Our target is an archaeal thioredoxin, with this sequence: MEITDRTFEQEVLQSDVPVFVDFWASWCLPCKVIEEILGELEEEFDGQVKICKMNVDRNRFTAQQYDIFGLPTYIIFRNGSPIFRDMAAKSKKEFREIIEKYCL

Our starting binder is a nanobody, numbered sequentially along its chain: QVQLQESGGGLVQAGGSLRLSCAASGSLSSMNAVGWYRQAPGKQRELVAVIVGGRTSYADSVKGRFTISRDNAKNTVYLQMDSLRPEDTAVYYCNAVTLAGGEQNYWGQGTQVTVSS

This is the structural model for those sequences.
Amino acid sequence: MEITDRTFEQEVLQSDVPVFVDFWASWCLPCKVIEEILGELEEEFDGQVKICKMNVDRNRFTAQQYDIFGLPTYIIFRNGSPIFRDMAAKSKKEFREIIEKYCL
Amino acid sequence: QVQLQESGGGLVQAGGSLRLSCAASGSLSSMNAVGWYRQAPGKQRELVAVIVGGRTSYADSVKGRFTISRDNAKNTVYLQMDSLRPEDTAVYYCNAVTLAGGEQNYWGQGTQVTVSS
């Protein structure tokens, strides 16, 4: 789901399930590959993890707050706290393993 | 290692057409994404057209005027540019991305497109 500076607290920090946040921009080709992969994985996990995406050009407050300096960047939140972050596009298998490790 | 080389740039009148080519030294069919960026003087690099998993998408500024395509047999990506405007003047760069062994990006050297009014 697309989230914004206004919805970040409700959708991410106050979530009852772990949240995988994908930070992206329209100028980022690897970000578009990740979007495809994460869409497939969201269906596989069926509500066990919430997958959110945030445009860093439209949501500068949150992007600055979490020091988003390179794209793609992804952060997993659990109980309102960031518990994992990394950069660079990964394969579907790698993302599945990350979600299984940190969200399940 | 993949090498990318753009060609087909040049000077064209507004309203005209150009077709850019990007020849690859390695297999483009194994790439997760291929695309075209452009950069005008004094502006940030802009992603204008992409192919991801066989689907195409375009920047709003070029939608309906530009068409990206790929010929895997010739190992080449094309950008057909129609109804060109002076604001399309830029250096155009080919880019390919693979996730095999981690994210790897390959860039061409660029080709100049100049659209005169």

Every structure and binding outcome here is predicted rather than measured.

We begin with Arg55Pro/Leu99Val, after which the predicted affinity is much lower. In the starting design, CDR2's Arg55 forms a salt bridge with target Glu36, and CDR3's Leu99 rests against target Val33 and Ala89. Proline removes the charge and valine shortens the hydrophobic reach. The variant has no reliable pose, so either could be responsible.

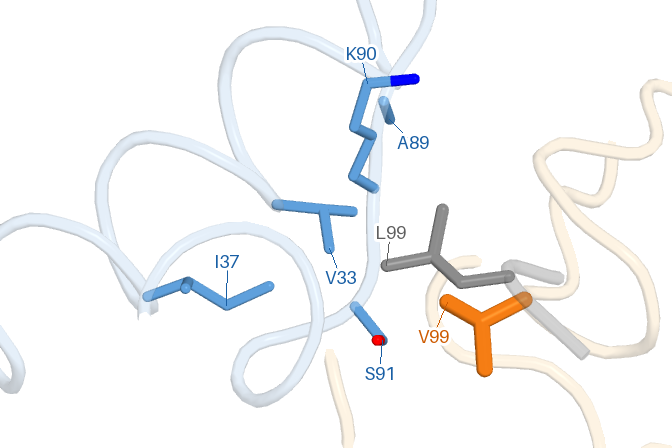
Leu99Val overlaid on the earlier pose near target Val33 and Ala89, with the old side chain gray, the new one orange and target residues blue. The close-ups each come from a single predicted structure, whose polar contacts are dashed; the text counts only contacts that most of the models share.

Next, Gly35Arg/Val52Ile: a severe predicted impairment. CDR1's Gly35 grazes target Leu29, while CDR2's Val52 sits against target Lys32, Val33 and Glu36. No dependable complex emerges. Arginine may not fit where glycine sat, though the larger isoleucine could also interfere.

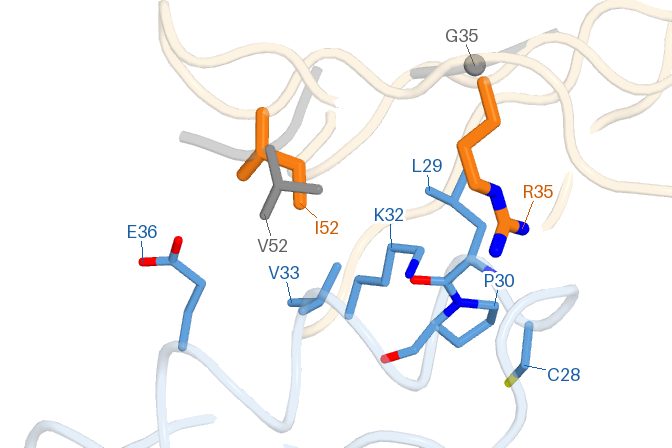
Gly35Arg and Val52Ile overlaid on the earlier pose, around target Leu29, Lys32, Val33 and Glu36.

Relative to the starting design, Ala33Gly/Val34Ile is predicted to bind better. Both mutations lie in CDR1. Ala33 leans on target Leu29, whereas glycine only brushes Leu29 and target Val33. Binder residue 34 skims Leu29 before and after. These contacts don't explain the gain, and we carry both mutations forward as the current lead.

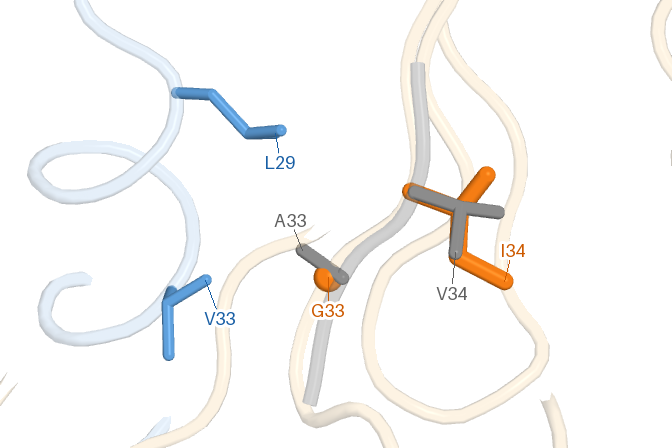
Ala33Gly and Val34Ile beside target Leu29 and Val33.

The Gly53Asn/Val97Gln variant shows much poorer predicted binding. Gly53 in CDR2 lies at the edge of target Glu36, and Val97 in CDR3 covers target Leu29 and Pro30. Glutamine would bring a polar amide onto that greasy patch, a plausible cost, but without a trustworthy pose we cannot separate the two mutations.

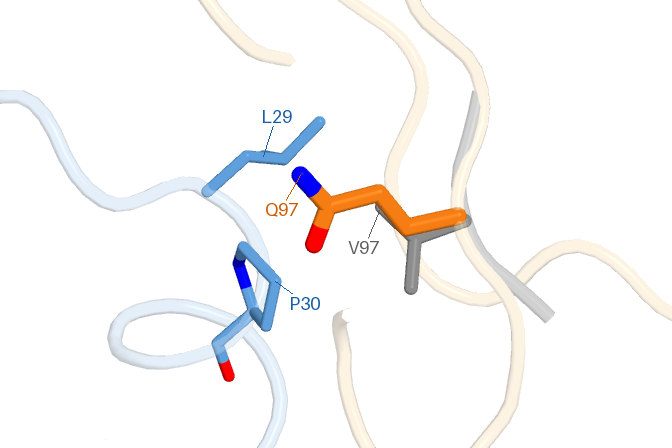
Val97Gln overlaid on the earlier pose, facing target Leu29 and Pro30.

What Asn95Ser/Gln104Arg does, basically, is boost predicted binding. In CDR3, residue 95 makes only glancing contact with target Leu29 in either form, and residue 104 has no lasting contact with the target. The contacts offer no explanation. This pair joins the CDR1 pair in the current lead.

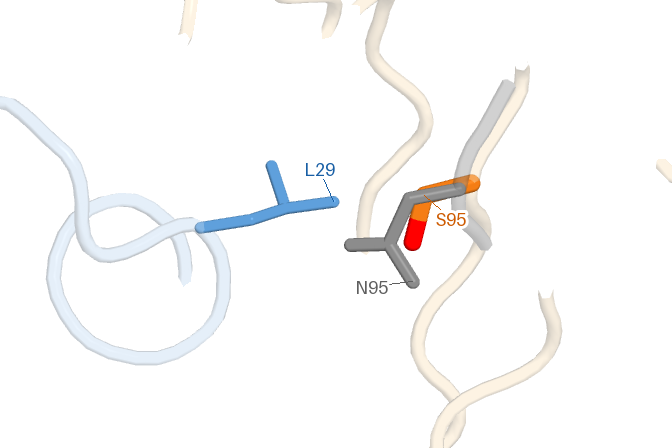
Asn95Ser next to target Leu29.

After Ile34Ala/Glu103Met, the computed affinity is far lower. Binder residue 34 still skims target Leu29. CDR3's Glu103 lies against target Pro30, Ala88 and Ala89 and hydrogen-bonds to the Ala89 backbone. Methionine keeps Pro30 and Ala89 and reaches target Pro72, but loses Ala88 and the hydrogen bond. Framework Leu47 also leaves target Lys32. The missing bond may matter, though shrinking residue 34 could also unsettle the nanobody's core.

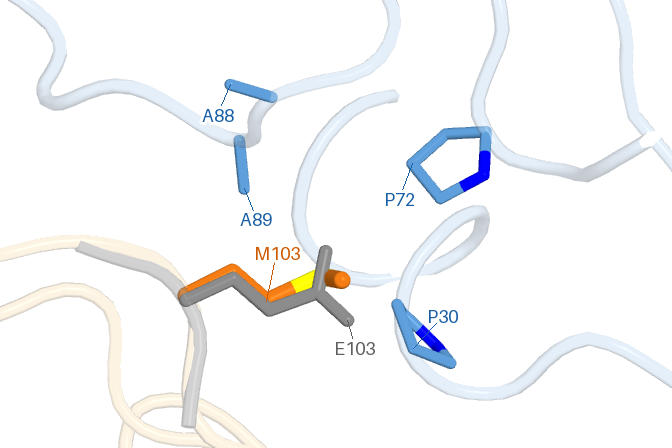
Glu103Met among target Pro30, Pro72, Ala88 and Ala89.

Now Val97Leu/Leu99Ala: a large predicted loss. In the current lead, Val97 touches target Leu29, Pro30 and Val33; leucine keeps only Pro30. Alanine at 99 gives up target Val33 and Ala89 for a faint touch on Ala88. The pose shifts, and framework Tyr37 loses its hydrogen bond to the target Leu29 backbone while gaining one to Ser26. The original pair seems to seat CDR3 better.

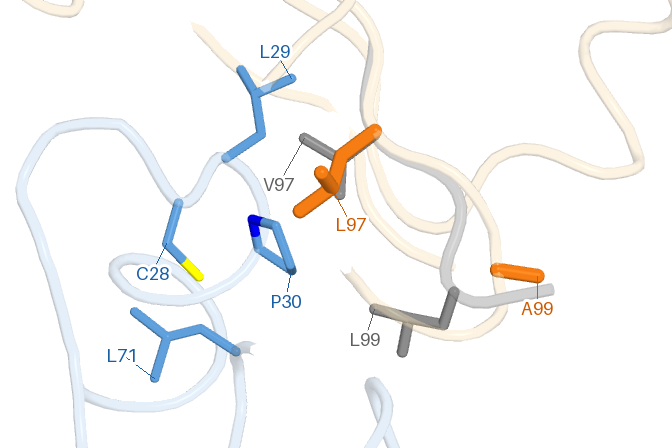
Val97Leu and Leu99Ala near target Leu29 and Pro30, with the old binder overlaid on the new pose.

Compared with the current lead, Ser95Asn/Glu103Gly is expected to bind far worse. The restored asparagine presses more closely on target Leu29, and the binder's Leu99 picks up target Lys90. Glycine, however, loses everything Glu103 held, including the hydrogen bond. That looks the likelier cause, although the reversion at 95 may contribute.

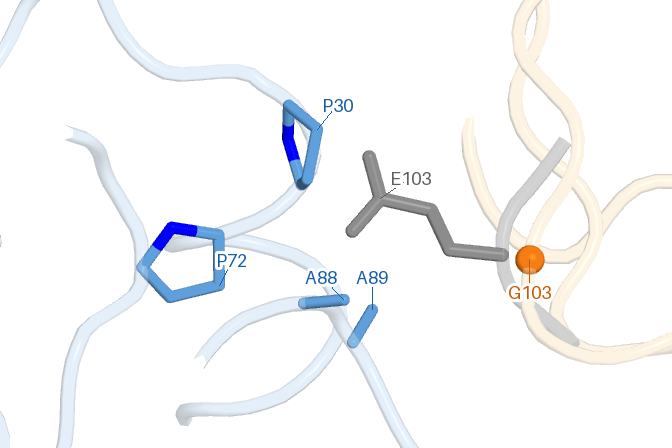
Glu103Gly opposite target Pro30, Ala88 and Ala89.

The Val50Ala/Val97Ile variant shows poorer predicted binding. CDR2's Val50 nestles against target Leu29 and Lys32, which alanine scarcely reaches. Isoleucine at 97 keeps target Leu29 and Pro30 but drops Val33. Both side chains remain hydrophobic, so the thinner packing suggests that size and shape count too.

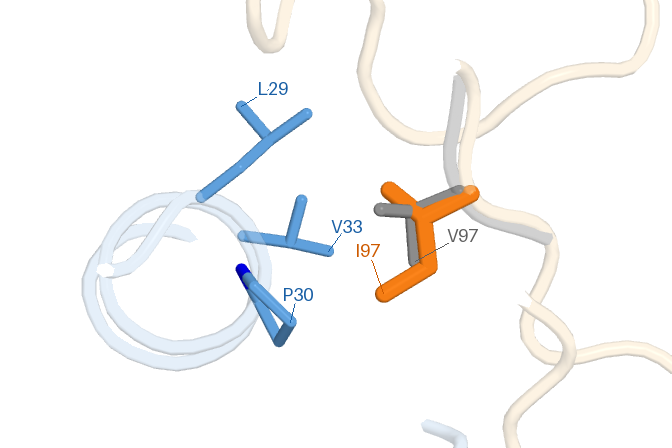
Val97Ile beside target Leu29, Pro30 and Val33.

What Gly33Trp/Leu99Ile does is sharply reduce expected binding. The binder's Gly33 sits just off target Leu29 and Val33, where a tryptophan ring may well collide. Isoleucine moves the branch point of the side chain that meets target Val33 and Ala89. The pose is too uncertain to tell which matters.

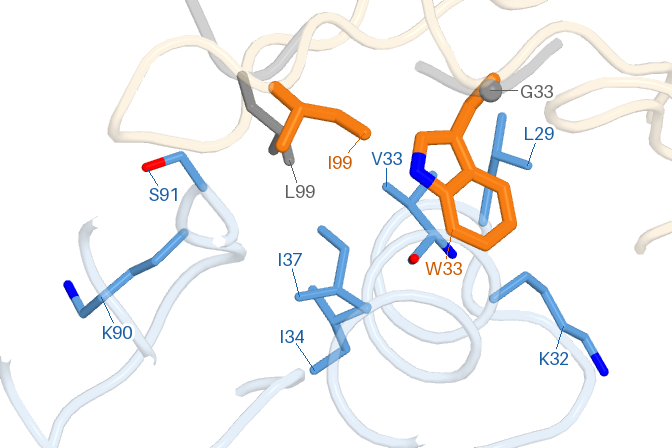
Gly33Trp and Leu99Ile overlaid on the earlier pose, near target Leu29, Val33 and Ile37.

After Gly35Tyr/Asn105Gly, the modelled affinity is much lower. The binder's Gly35 just reaches target Leu29, and CDR3's Asn105 just reaches target Pro30. No convincing pose is found. As with arginine, bulk at 35 may take space that Leu29 needs, though the new glycine might also loosen CDR3.

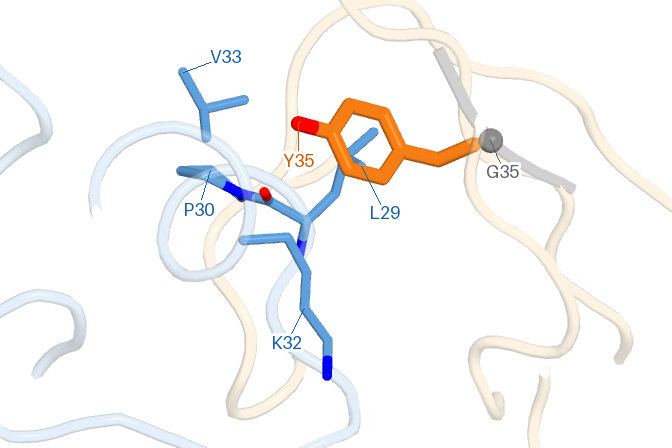
Gly35Tyr overlaid on the earlier pose, near target Leu29 and Pro30.

Ser95Gly/Ala96Ser on this target: a major predicted impairment. Both CDR3 residues lightly touch target Leu29 beforehand. Afterward neither keeps a stable contact, and the nanobody docks differently. Such faint contacts hardly explain the loss; perhaps these residues support the base of the loop.

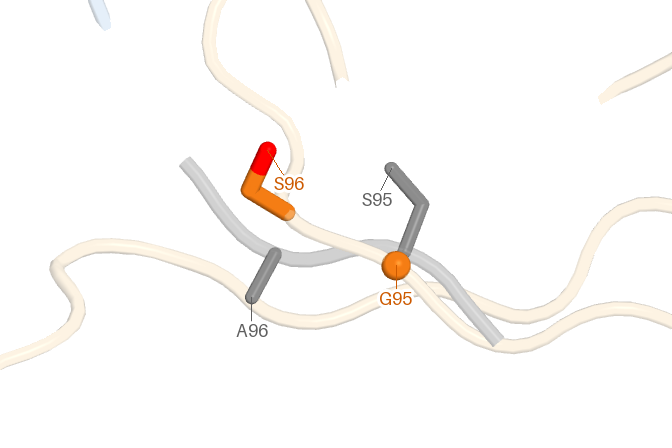
Ser95Gly and Ala96Ser, with the old binder overlaid on the new pose.

Against the current lead, Gly33Asp/Gly35Tyr is predicted to bind much worse. Both binder glycines border target Leu29, and the variant yields no credible complex. We are putting a charge and an aromatic ring beside a hydrophobic side chain, so crowding and the cost of burying that charge are both plausible.

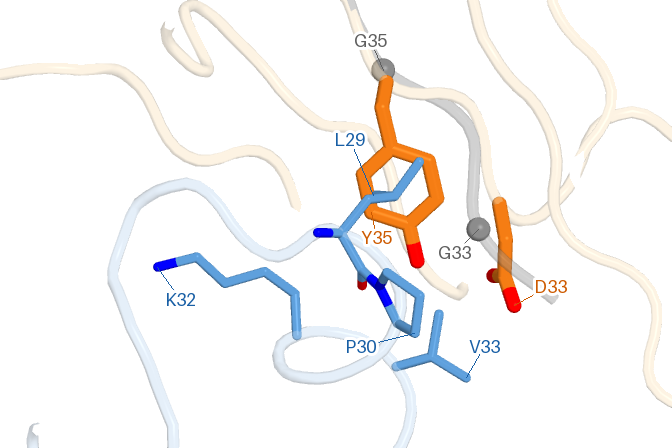
Gly33Asp and Gly35Tyr overlaid on the earlier pose, around target Leu29 and Val33.

The Gly33Ser/Asn105Gly variant shows far poorer computed binding. Serine makes fuller contact than glycine did, now with target Leu29 and Pro30, while binder residue 105 loses its light touch on Pro30. But the whole pose has changed, so a closer local contact need not mean a better interface.

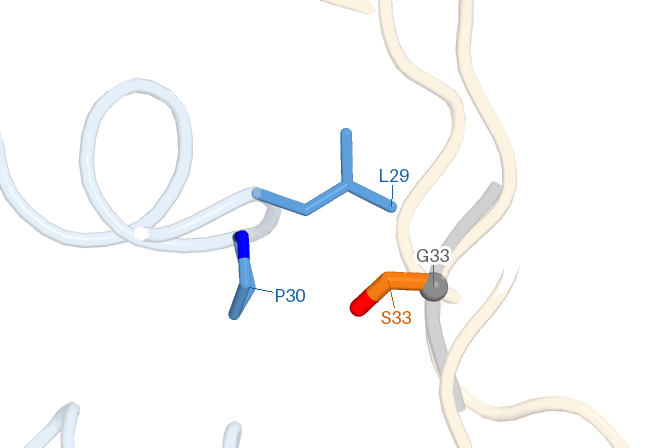
Gly33Ser near target Leu29 and Pro30, with the old binder overlaid on the new pose.

What Leu99Tyr/Asn105Gln does is greatly weaken predicted binding. Tyrosine keeps target Ala89 but loses Val33, and glutamine settles more firmly on target Pro30. Meanwhile the binder's Glu103 loses Pro30, Ala88 and its hydrogen bond to the Ala89 backbone. The larger neighbors may be displacing it.

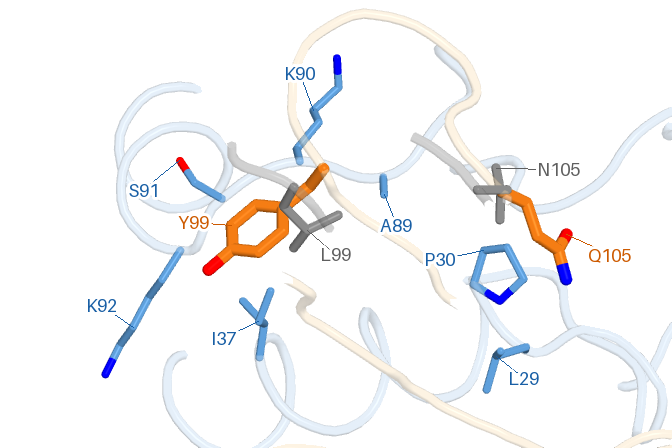
Leu99Tyr and Asn105Gln near target Pro30, Ile37 and Ala89.

After Gly33Ala/Glu103Leu, the predicted affinity is far lower. Alanine regains close contact with target Leu29. Leucine keeps target Pro30 and Ala89 but loses Ala88 and the hydrogen bond, and the binder's Leu47 and Val50 both leave target Lys32. All the replacements tried for Glu103 lose that bond, which suggests it matters, though none was made alone.

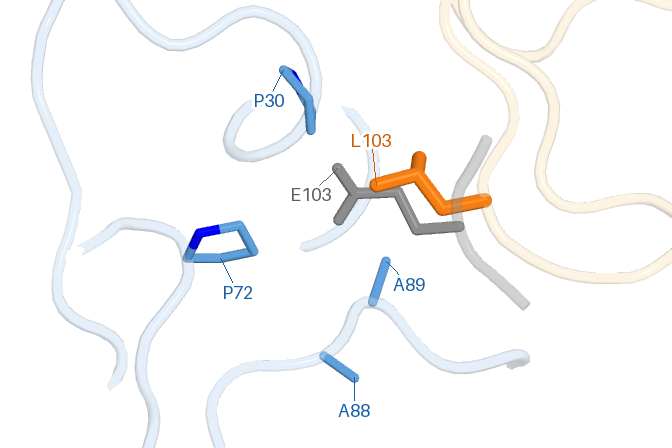
Glu103Leu among target Pro30, Pro72, Ala88 and Ala89.

Our best design overall is therefore Ala33Gly/Val34Ile/Asn95Ser/Gln104Arg, predicted to bind far better than the start and with a confidently modelled interface: QVQLQESGGGLVQAGGSLRLSCAASGSLSSMNGIGWYRQAPGKQRELVAVIVGGRTSYADSVKGRFTISRDNAKNTVYLQMDSLRPEDTAVYYCSAVTLAGGERNYWGQGTQVTVSS

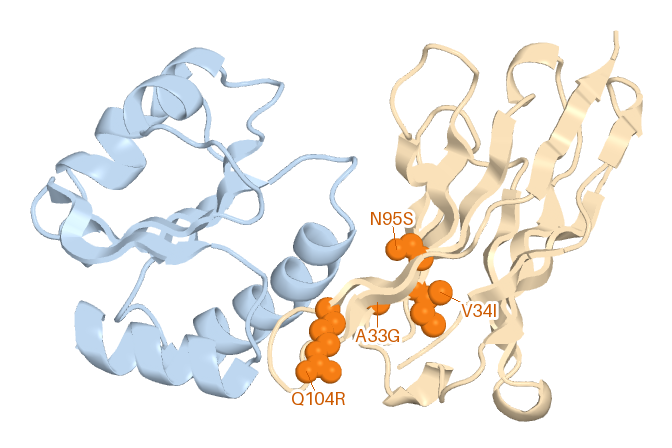
The final complex, with the target pale blue, the binder pale orange and side chains that differ from the start as orange spheres.

So what does this thioredoxin want? The predictions favor closely fitted aliphatic side chains around its Leu29, Pro30, Lys32 and Val33, supplied by the nanobody's Leu47, Val50, Val52, Val97 and Leu99, with Asn32 also against target Val33. They favor hydrogen bonds to the target backbone, from Tyr37 to Trp27 and Leu29 and from Glu103 to Ala89. The starting salt bridge from Arg55 is not among the final design's main contacts.

Near target Leu29, the predictions favor glycine at binder positions 33 and 35, with Ile34 and Ser95 nearby and Arg104 away from the target. They disfavor bulk or charge at 33 and 35, resizing or reshaping the side chains at 50, 97 and 99, and giving up the polar group at 103. Because every mutation came with a partner, each of these preferences remains an inference.